Designing a minibinder against a bacterial cytosine methyltransferase

The target is a bacterial protein annotated as a cytosine methyltransferase, and the sequence used here may be a single domain of it.

Target sequence: MPLRLNNRVALKLRRRELRSSLTPAEARLWTALQHRKLEGRKFRRQHSFGQFVLDFYCPSEKLAIELDGAAHDSEQADAADRRRDGFLASAGIRVVRYENRAVMGNLEGVLQHIRGYFGS

Starting binder: NDEKEELEYEIEFLKEAIKNAEKNLKKLEKRAESAEDYDAIAFMKVNIAAVKAQLRMLEKKLKAL

Modelled complex:
């Protein structure tokens, strides 16, 4: 079972396959963010920053939103996430994460929480 | 036009992001002791290079407008 040691790679490949289409949670959140619907902020979907692709990004707030439905199942995956977030923070980008089930079951609460990061 | 203004904004953001990231890299390099520190340095170097490459692509796009 050597392929189990590459569980993080398999998760990345699965996300690549979904990159051309949205998950249900991504679609639901995007519907609320697109066309400046959330307090006039422009969000971009699948925004590239260096080697990273951010699920949603608001340039004016330098705010990235990531949807995470998969449990982290290795210390390597957690360490990679910490290094990624550290780099983004060093570059001035704040990352906020929400569970897919929160978007599906409590979208209004998610949107209120996102608004909390908006400045003037 | 809006496309040009958005591109100019992103270019300036990437320039500032690189400057901040390089400053943080130098700080880490001065105090690095563990293998994890050196792994973090390598990670930052690779990713700073990737952002620089992105910046060059956007600068070429801006000149084409």
């Amino acid at each position: 079972m050597p392929l189990r040691l590459n569980n993080r790679v398999a998760l990345k490949l699965r996300r690549r396959e979904l990159r051309s289409s949205l998950t249900p949670a991504e679609a639901r959140l995007w519907t609320a963010l697109q066309h400046r619907k959330l307090e006039g902020r422009k969000f971009r979907r699948q925004h590239s920053f260096g080697q990273f692709v951010l699920d949603f990004y608001c340039p004016s707030e330098k705010l990235a939103i990531e949807l995470d439905g998969a449990a982290h199942d290795s210390e390597q995956a957690d360490a990679a996430d910490r290094r990624r977030d550290g780099f983004l923070a060093s570059a001035g980008i704040r990352v906020v994460r929400y569970e897919n089930r929160a978007v599906m079951g409590n979208l209004e609460g998610v949107l209120q929480h996102i608004r909390g990061y908006f400045g003037s | 036009n809006d496309e040009k203004e958005e591109l100019e904004y992103e270019i300036e953001f990437l320039k500032e992001a690189i400057k901040n990231a390089e400053k943080n890299l130098k700080k880490l390099e001065k105090r690095a002791e563990s293998a994890e520190d050196y792994d973090a340095i390598a990670f930052m170097k690779v990713n700073i290079a990737a952002v620089k490459a992105q910046l060059r692509m956007l600068e070429k796009k801006l000149k084409a407008l």

The site spans strand, loop and helix. Target residues F49, F52, F87, A91 and I93 provide nonpolar surface, S48 to Q51 expose backbone groups, and R36, K42, R44, K62 and R83 carry positive charge. The binder has 65 residues and meets the site with two helices.

Every structure and outcome here comes from computation, and no affinity has been measured. Each mutant is made from the template, meaning the best design so far, and is compared with it. Mutations always refer to binder positions.

E6S shortens a helix 1 glutamate that forms salt bridges with target K42 and R44. The resulting binder is predicted to be about as tight as the template, which stays in place. The serine only grazes R44, and binder F13 picks up target Y57. The salt bridges may be worth little, as is common for charge pairs exposed to water.

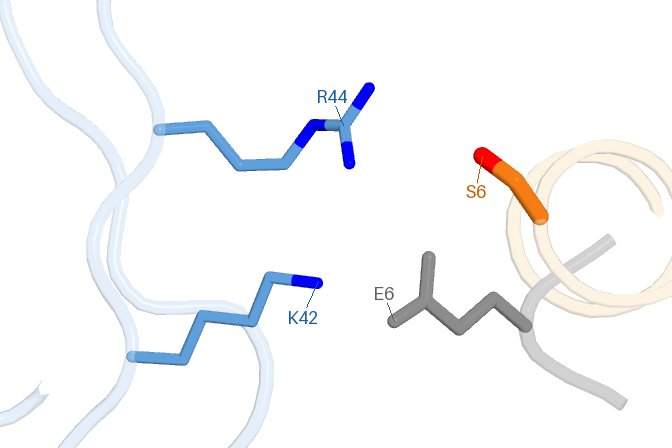
E6S beside target K42 and R44, with the old side chain in gray, the new one in orange and target residues in blue. Each close-up shows one of several predicted models, with close polar atoms joined by dashes; the description keeps to bonds found in a majority of the models.

Q54H replaces a helix 2 glutamine that hydrogen bonds to the backbone of target S48 and G50 and rests on F49. Predicted affinity is reduced. Histidine keeps the G50 bond, but merely packs against S48 and no longer lies on F49. A rigid ring probably cannot satisfy both backbone sites as the flexible amide does.

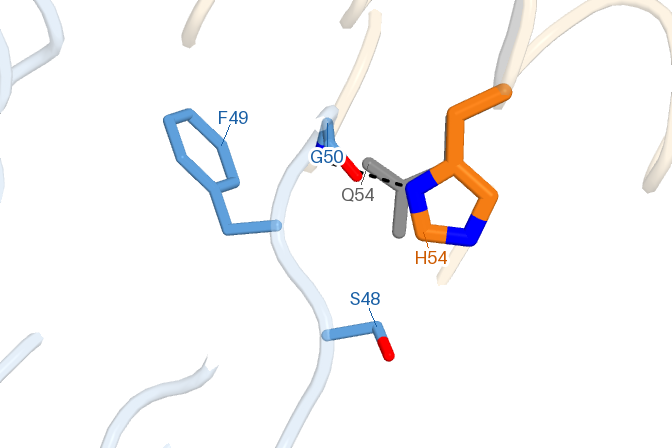
Q54H with target S48, F49 and G50.

V51W enlarges a helix 2 valine that sits against target F49 and F87. Engineered into the template, the mutation greatly loosens predicted binding. The mutant has no reliable docked arrangement, so its contacts cannot be read. The likely problem is size: a space that suits valine may have no room for an indole.

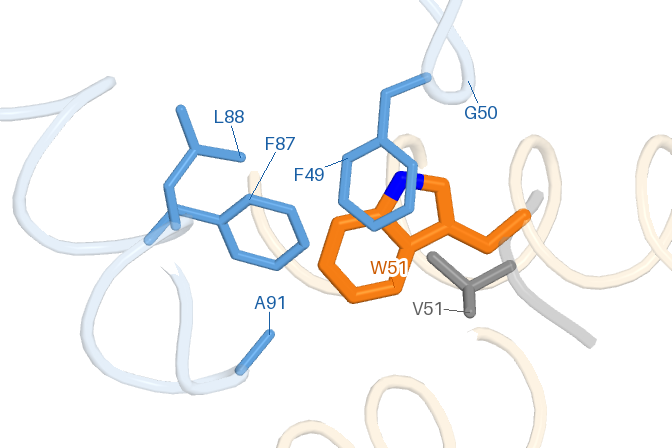
V51W with target F49, G50, F87, L88 and A91.

Q54E puts a carboxylate in place of the amide that bonds to the backbone of target S48 and G50. Bearing this substitution, the binder is expected to bind much less strongly. E54 makes no lasting contact, and binder F13 leaves target F49, although binder V46 and N47 gain contacts with target Q51. Glutamate has nearly the shape of glutamine but cannot donate a hydrogen bond, which suggests that this stretch of backbone needs a donor. That would also explain why histidine costs less.

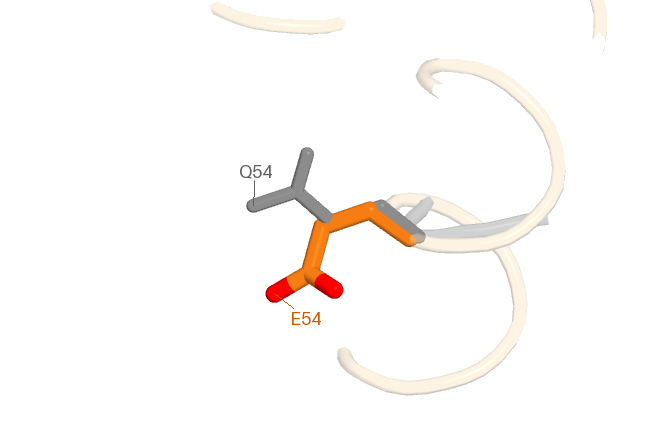
Q54E, with the old binder laid onto the new pose and no target residue near enough to draw.

A17R changes a helix 1 alanine that lies against target F49 and A91. All told, the mutant is predicted to bind far more weakly. It cannot be placed on the target with confidence. Alanine presumably lets the helix approach this nonpolar patch closely, whereas arginine would crowd it and bury a charge.

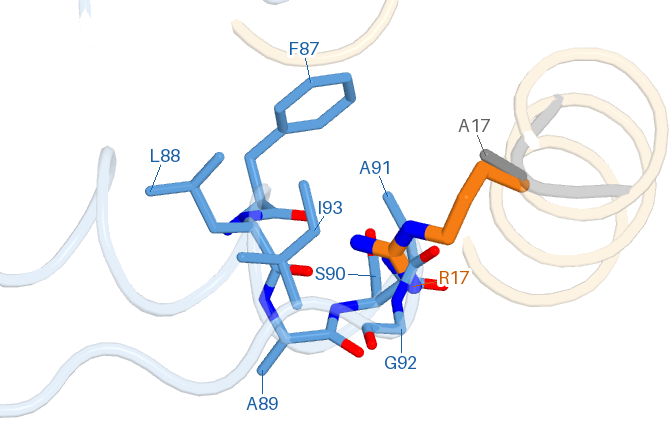
A17R laid onto the earlier design's pose, with target residues F87 through I93.

A50I adds a branched side chain where a helix 2 alanine meets target G50 and Q51. Set against the template, its computed binding is inferior. Isoleucine touches the same two residues, but binder I48 and V51 lose target F87, and binder A17 loses target A91. New contacts from binder Y9 to target S60 and binder F13 to target Y57 do not compensate. The extra bulk seems to lever the binder away from the target helix.

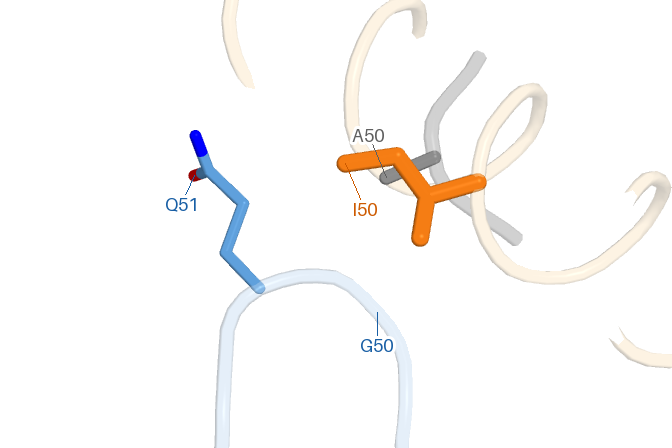
A50I with target G50 and Q51.

F43D swaps a helix 2 phenylalanine, which contacts target F52, R83 and R84, for a small acid. The resulting binder is predicted to be tighter and becomes the template. D43 packs against R83 and forms a salt bridge with it. Binder F13 gains target A91 and binder A21 gains target F87, while binder N24 lets go of target S90. A negative charge plausibly suits this arginine-rich spot better than a ring, and removing bulk may also help the binder settle.

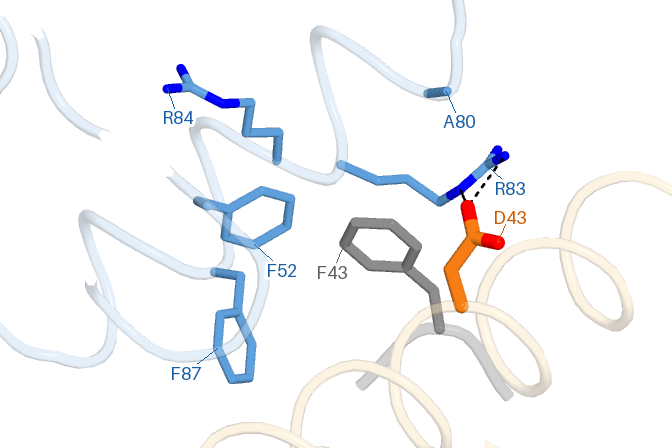
F43D with target F52, A80, R83, R84 and F87.

K60R exchanges a helix 2 lysine that has no persistent contact with the target. Predicted affinity is essentially unchanged, and the template keeps its lysine. Arginine makes no regular contact either, so a swap that conserves charge probably has little to act on.

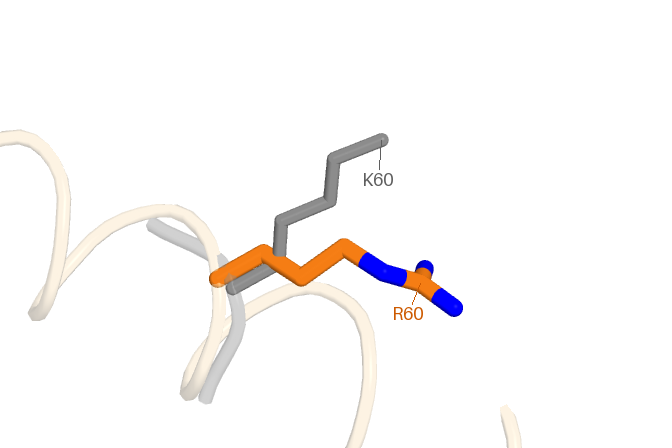
K60R, with no target residue near enough to draw.

L14K places a charge on helix 1 where leucine packs against target F49. Built into the template, it loosens modelled binding. Lysine hardly reaches F49, binder A21 and I48 come off target F87, and binder D43 packs less against target R83, though binder V46 and N47 gain target Q51. Leucine likely gives the aromatic ring a nonpolar cover that lysine cannot supply.

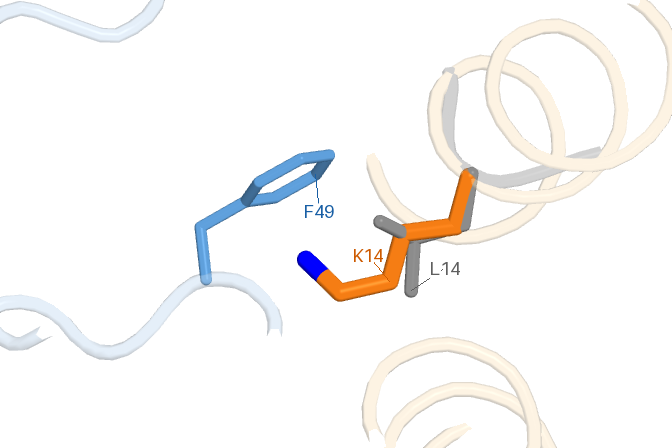
L14K with target F49.

E10K reverses the charge of a helix 1 glutamate that only brushes target R44 and H47. With this substitution, the binder is predicted to bind much less strongly. It adopts a different pose, in which K10 bonds to the backbone of target S48 and lies on F49. Repulsion from R44 and its basic neighbors may drive the shift, so even a residue with little direct contact can matter through its charge.

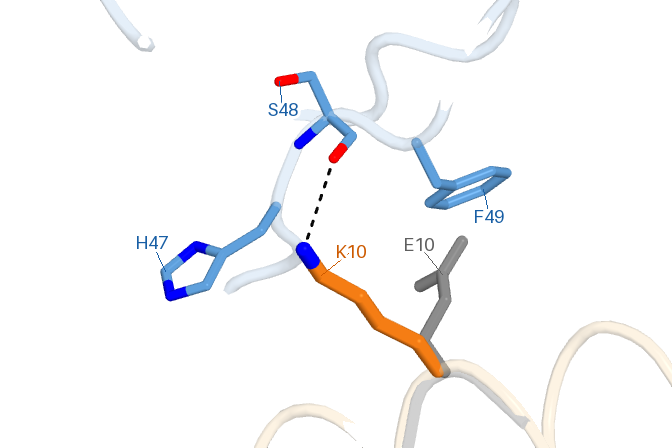
E10K with target H47, S48 and F49, the old binder laid onto the new pose.

A40Y enlarges a helix 2 alanine that is just within reach of target R83. Overall, the mutant is expected to bind more weakly. Tyrosine only skims target R83 and G86, while binder D43 loses both its packing and its salt bridge with R83. The ring apparently disturbs a useful pairing one helical turn away and offers little in return.

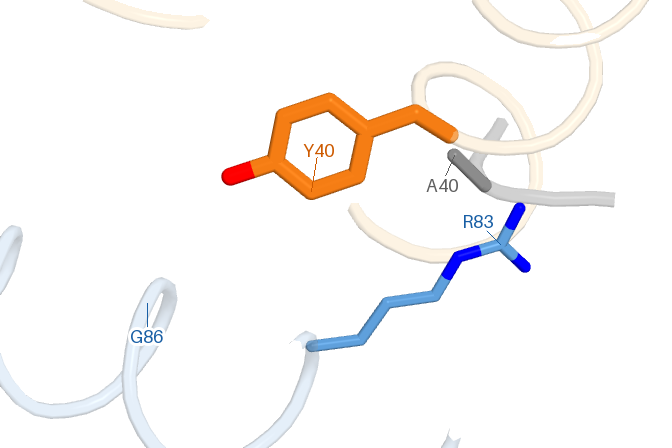
A40Y with target R83 and G86.

F13Y adds a hydroxyl to the helix 1 phenylalanine that contacts target F49, K62, A91 and I93. Compared with the template, its predicted binding is far inferior. Y13 hydrogen bonds to target H47 and lies against H47, F49 and Y57, giving up the other three original partners. Contacts change elsewhere too, with binder A21 losing target F87. The hydroxyl may fit poorly in the original niche and pull the ring toward a polar partner, a sign that an added hydrogen bond can cost more than it brings.

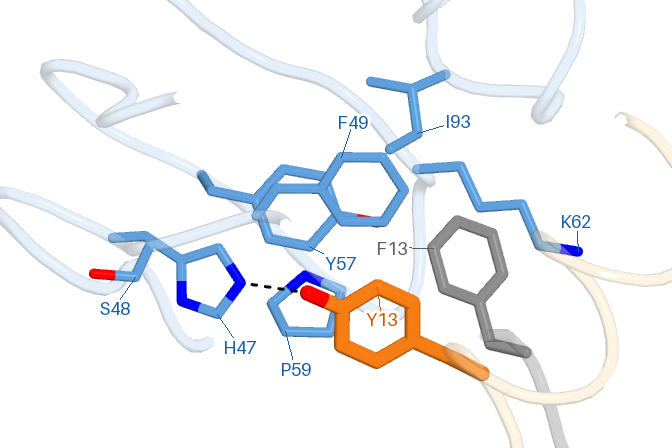
F13Y with target H47, S48, F49, Y57, P59, K62 and I93.

F13L trades the same ring, with its contacts to target F49, K62, A91 and I93, for a smaller aliphatic group. The resulting binder is modelled as much looser than the template. Leucine touches only target P59, and new contacts from binder N20 and A21 to target A91 do not rescue it. Hydrophobicity alone appears insufficient without the reach and flat face of phenylalanine.

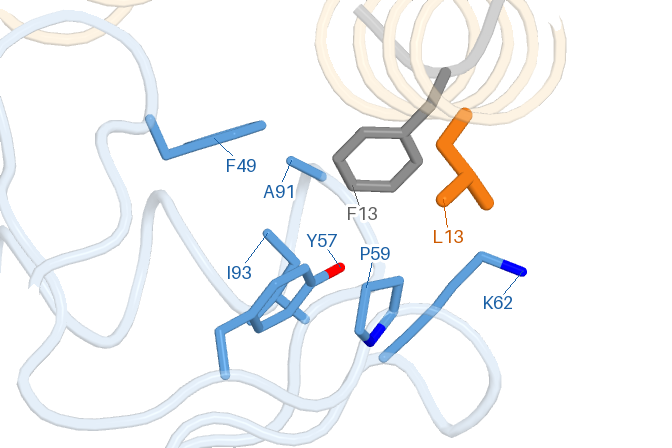
F13L with target F49, Y57, P59, K62, A91 and I93.

A21L extends a helix 1 alanine that touches target F87. Predicted affinity is improved, and this mutant becomes the template, carrying F43D with it. Leucine spans target F87, S90 and A91, probably filling room that alanine leaves empty. The rest of helix 1 adjusts: E6 trades target R44 for R36, E10 pairs with target R44, Y9 reaches target S60, and F13 and A17 move off target F49. These shifts may also contribute.

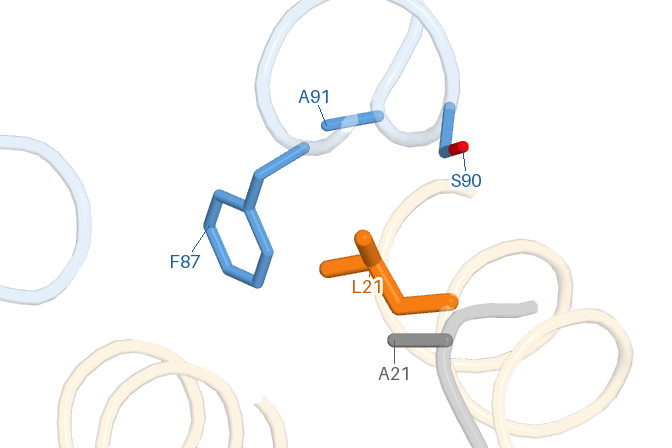
A21L with target F87, S90 and A91.

K61R alters a helix 2 lysine that does not consistently touch the target. Introduced into the template, the mutation roughly preserves predicted binding and is not kept. Arginine also stays clear of the target, consistent with a position outside the interface.

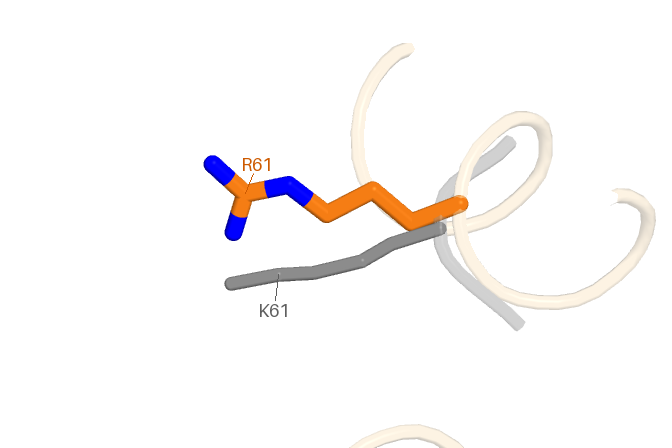
K61R, with no target residue near enough to draw.

F13I puts a beta-branched side chain in place of the ring, which in this template contacts target K62, A91 and I93. The binder bearing it is predicted to bind much less strongly. Isoleucine touches target P59 and K62 but misses A91 and I93, and a new salt bridge from binder E16 to target K62 does not make up the loss. Tyrosine, leucine and isoleucine all lose A91 and I93, suggesting that this pair is central to the fit of phenylalanine.

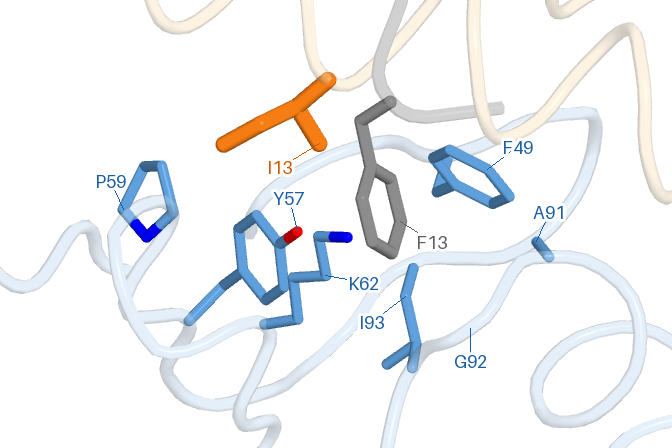
F13I with target F49, Y57, P59, K62, A91, G92 and I93.

N47E replaces a helix 2 asparagine that bonds to the backbone of target Q51 and packs against Q51, F52 and F87. All told, the mutant is predicted to bind about the same, and the template stands. Glutamate loses the hydrogen bond but keeps all three packing partners, while binder F13 and A17 regain target F49 and a few other contacts come and go. Packing may matter more here than the bond, or the gains and losses may cancel.

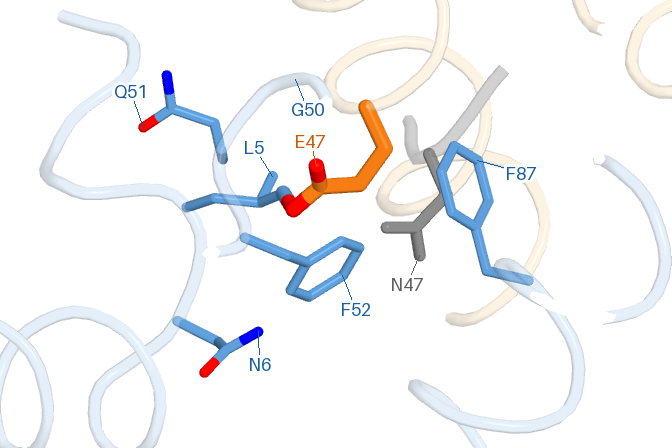
N47E with target L5, N6, G50, Q51, F52 and F87.

The best design overall is A21L+F43D, which ranks above the starting binder and has a confidently predicted interface.

Final binder: NDEKEELEYEIEFLKEAIKNLEKNLKKLEKRAESAEDYDAIADMKVNIAAVKAQLRMLEKKLKAL

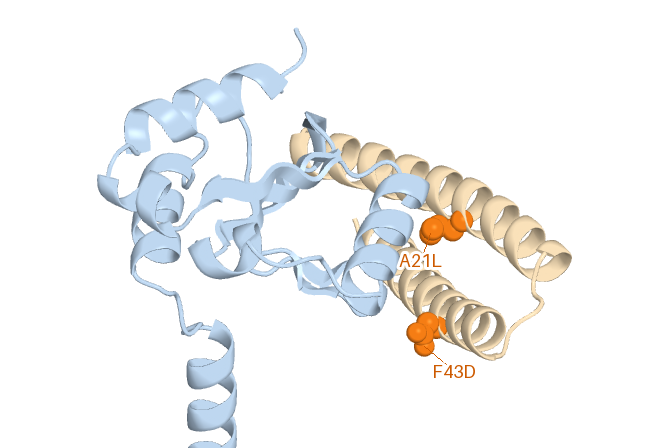
The final complex, with the target in pale blue, the binder in pale orange and the side chains that differ from the start as orange spheres.

The predictions favor a closely fitted nonpolar center. On the binder, that means phenylalanine at 13 against target K62, A91 and I93, leucine at 14 on target F49, and leucine at 21 across target F87, S90 and A91. Binder positions 17, 50 and 51 do best with their small residues, alanine, alanine and valine, although only one larger replacement is tested at each.

Among the binder's polar residues, the predictions favor glutamine at 54 for the backbone of target S48 and G50, aspartate at 43 for target R83, and glutamate at 10 near target R44. Positions 6, 47, 60 and 61 tolerate the substitutions tried. The changes to avoid are added bulk at 17, 40, 50 and 51, positive charge at 10, 14 and 17, an acid or a ring at 54, and even close relatives of phenylalanine at 13.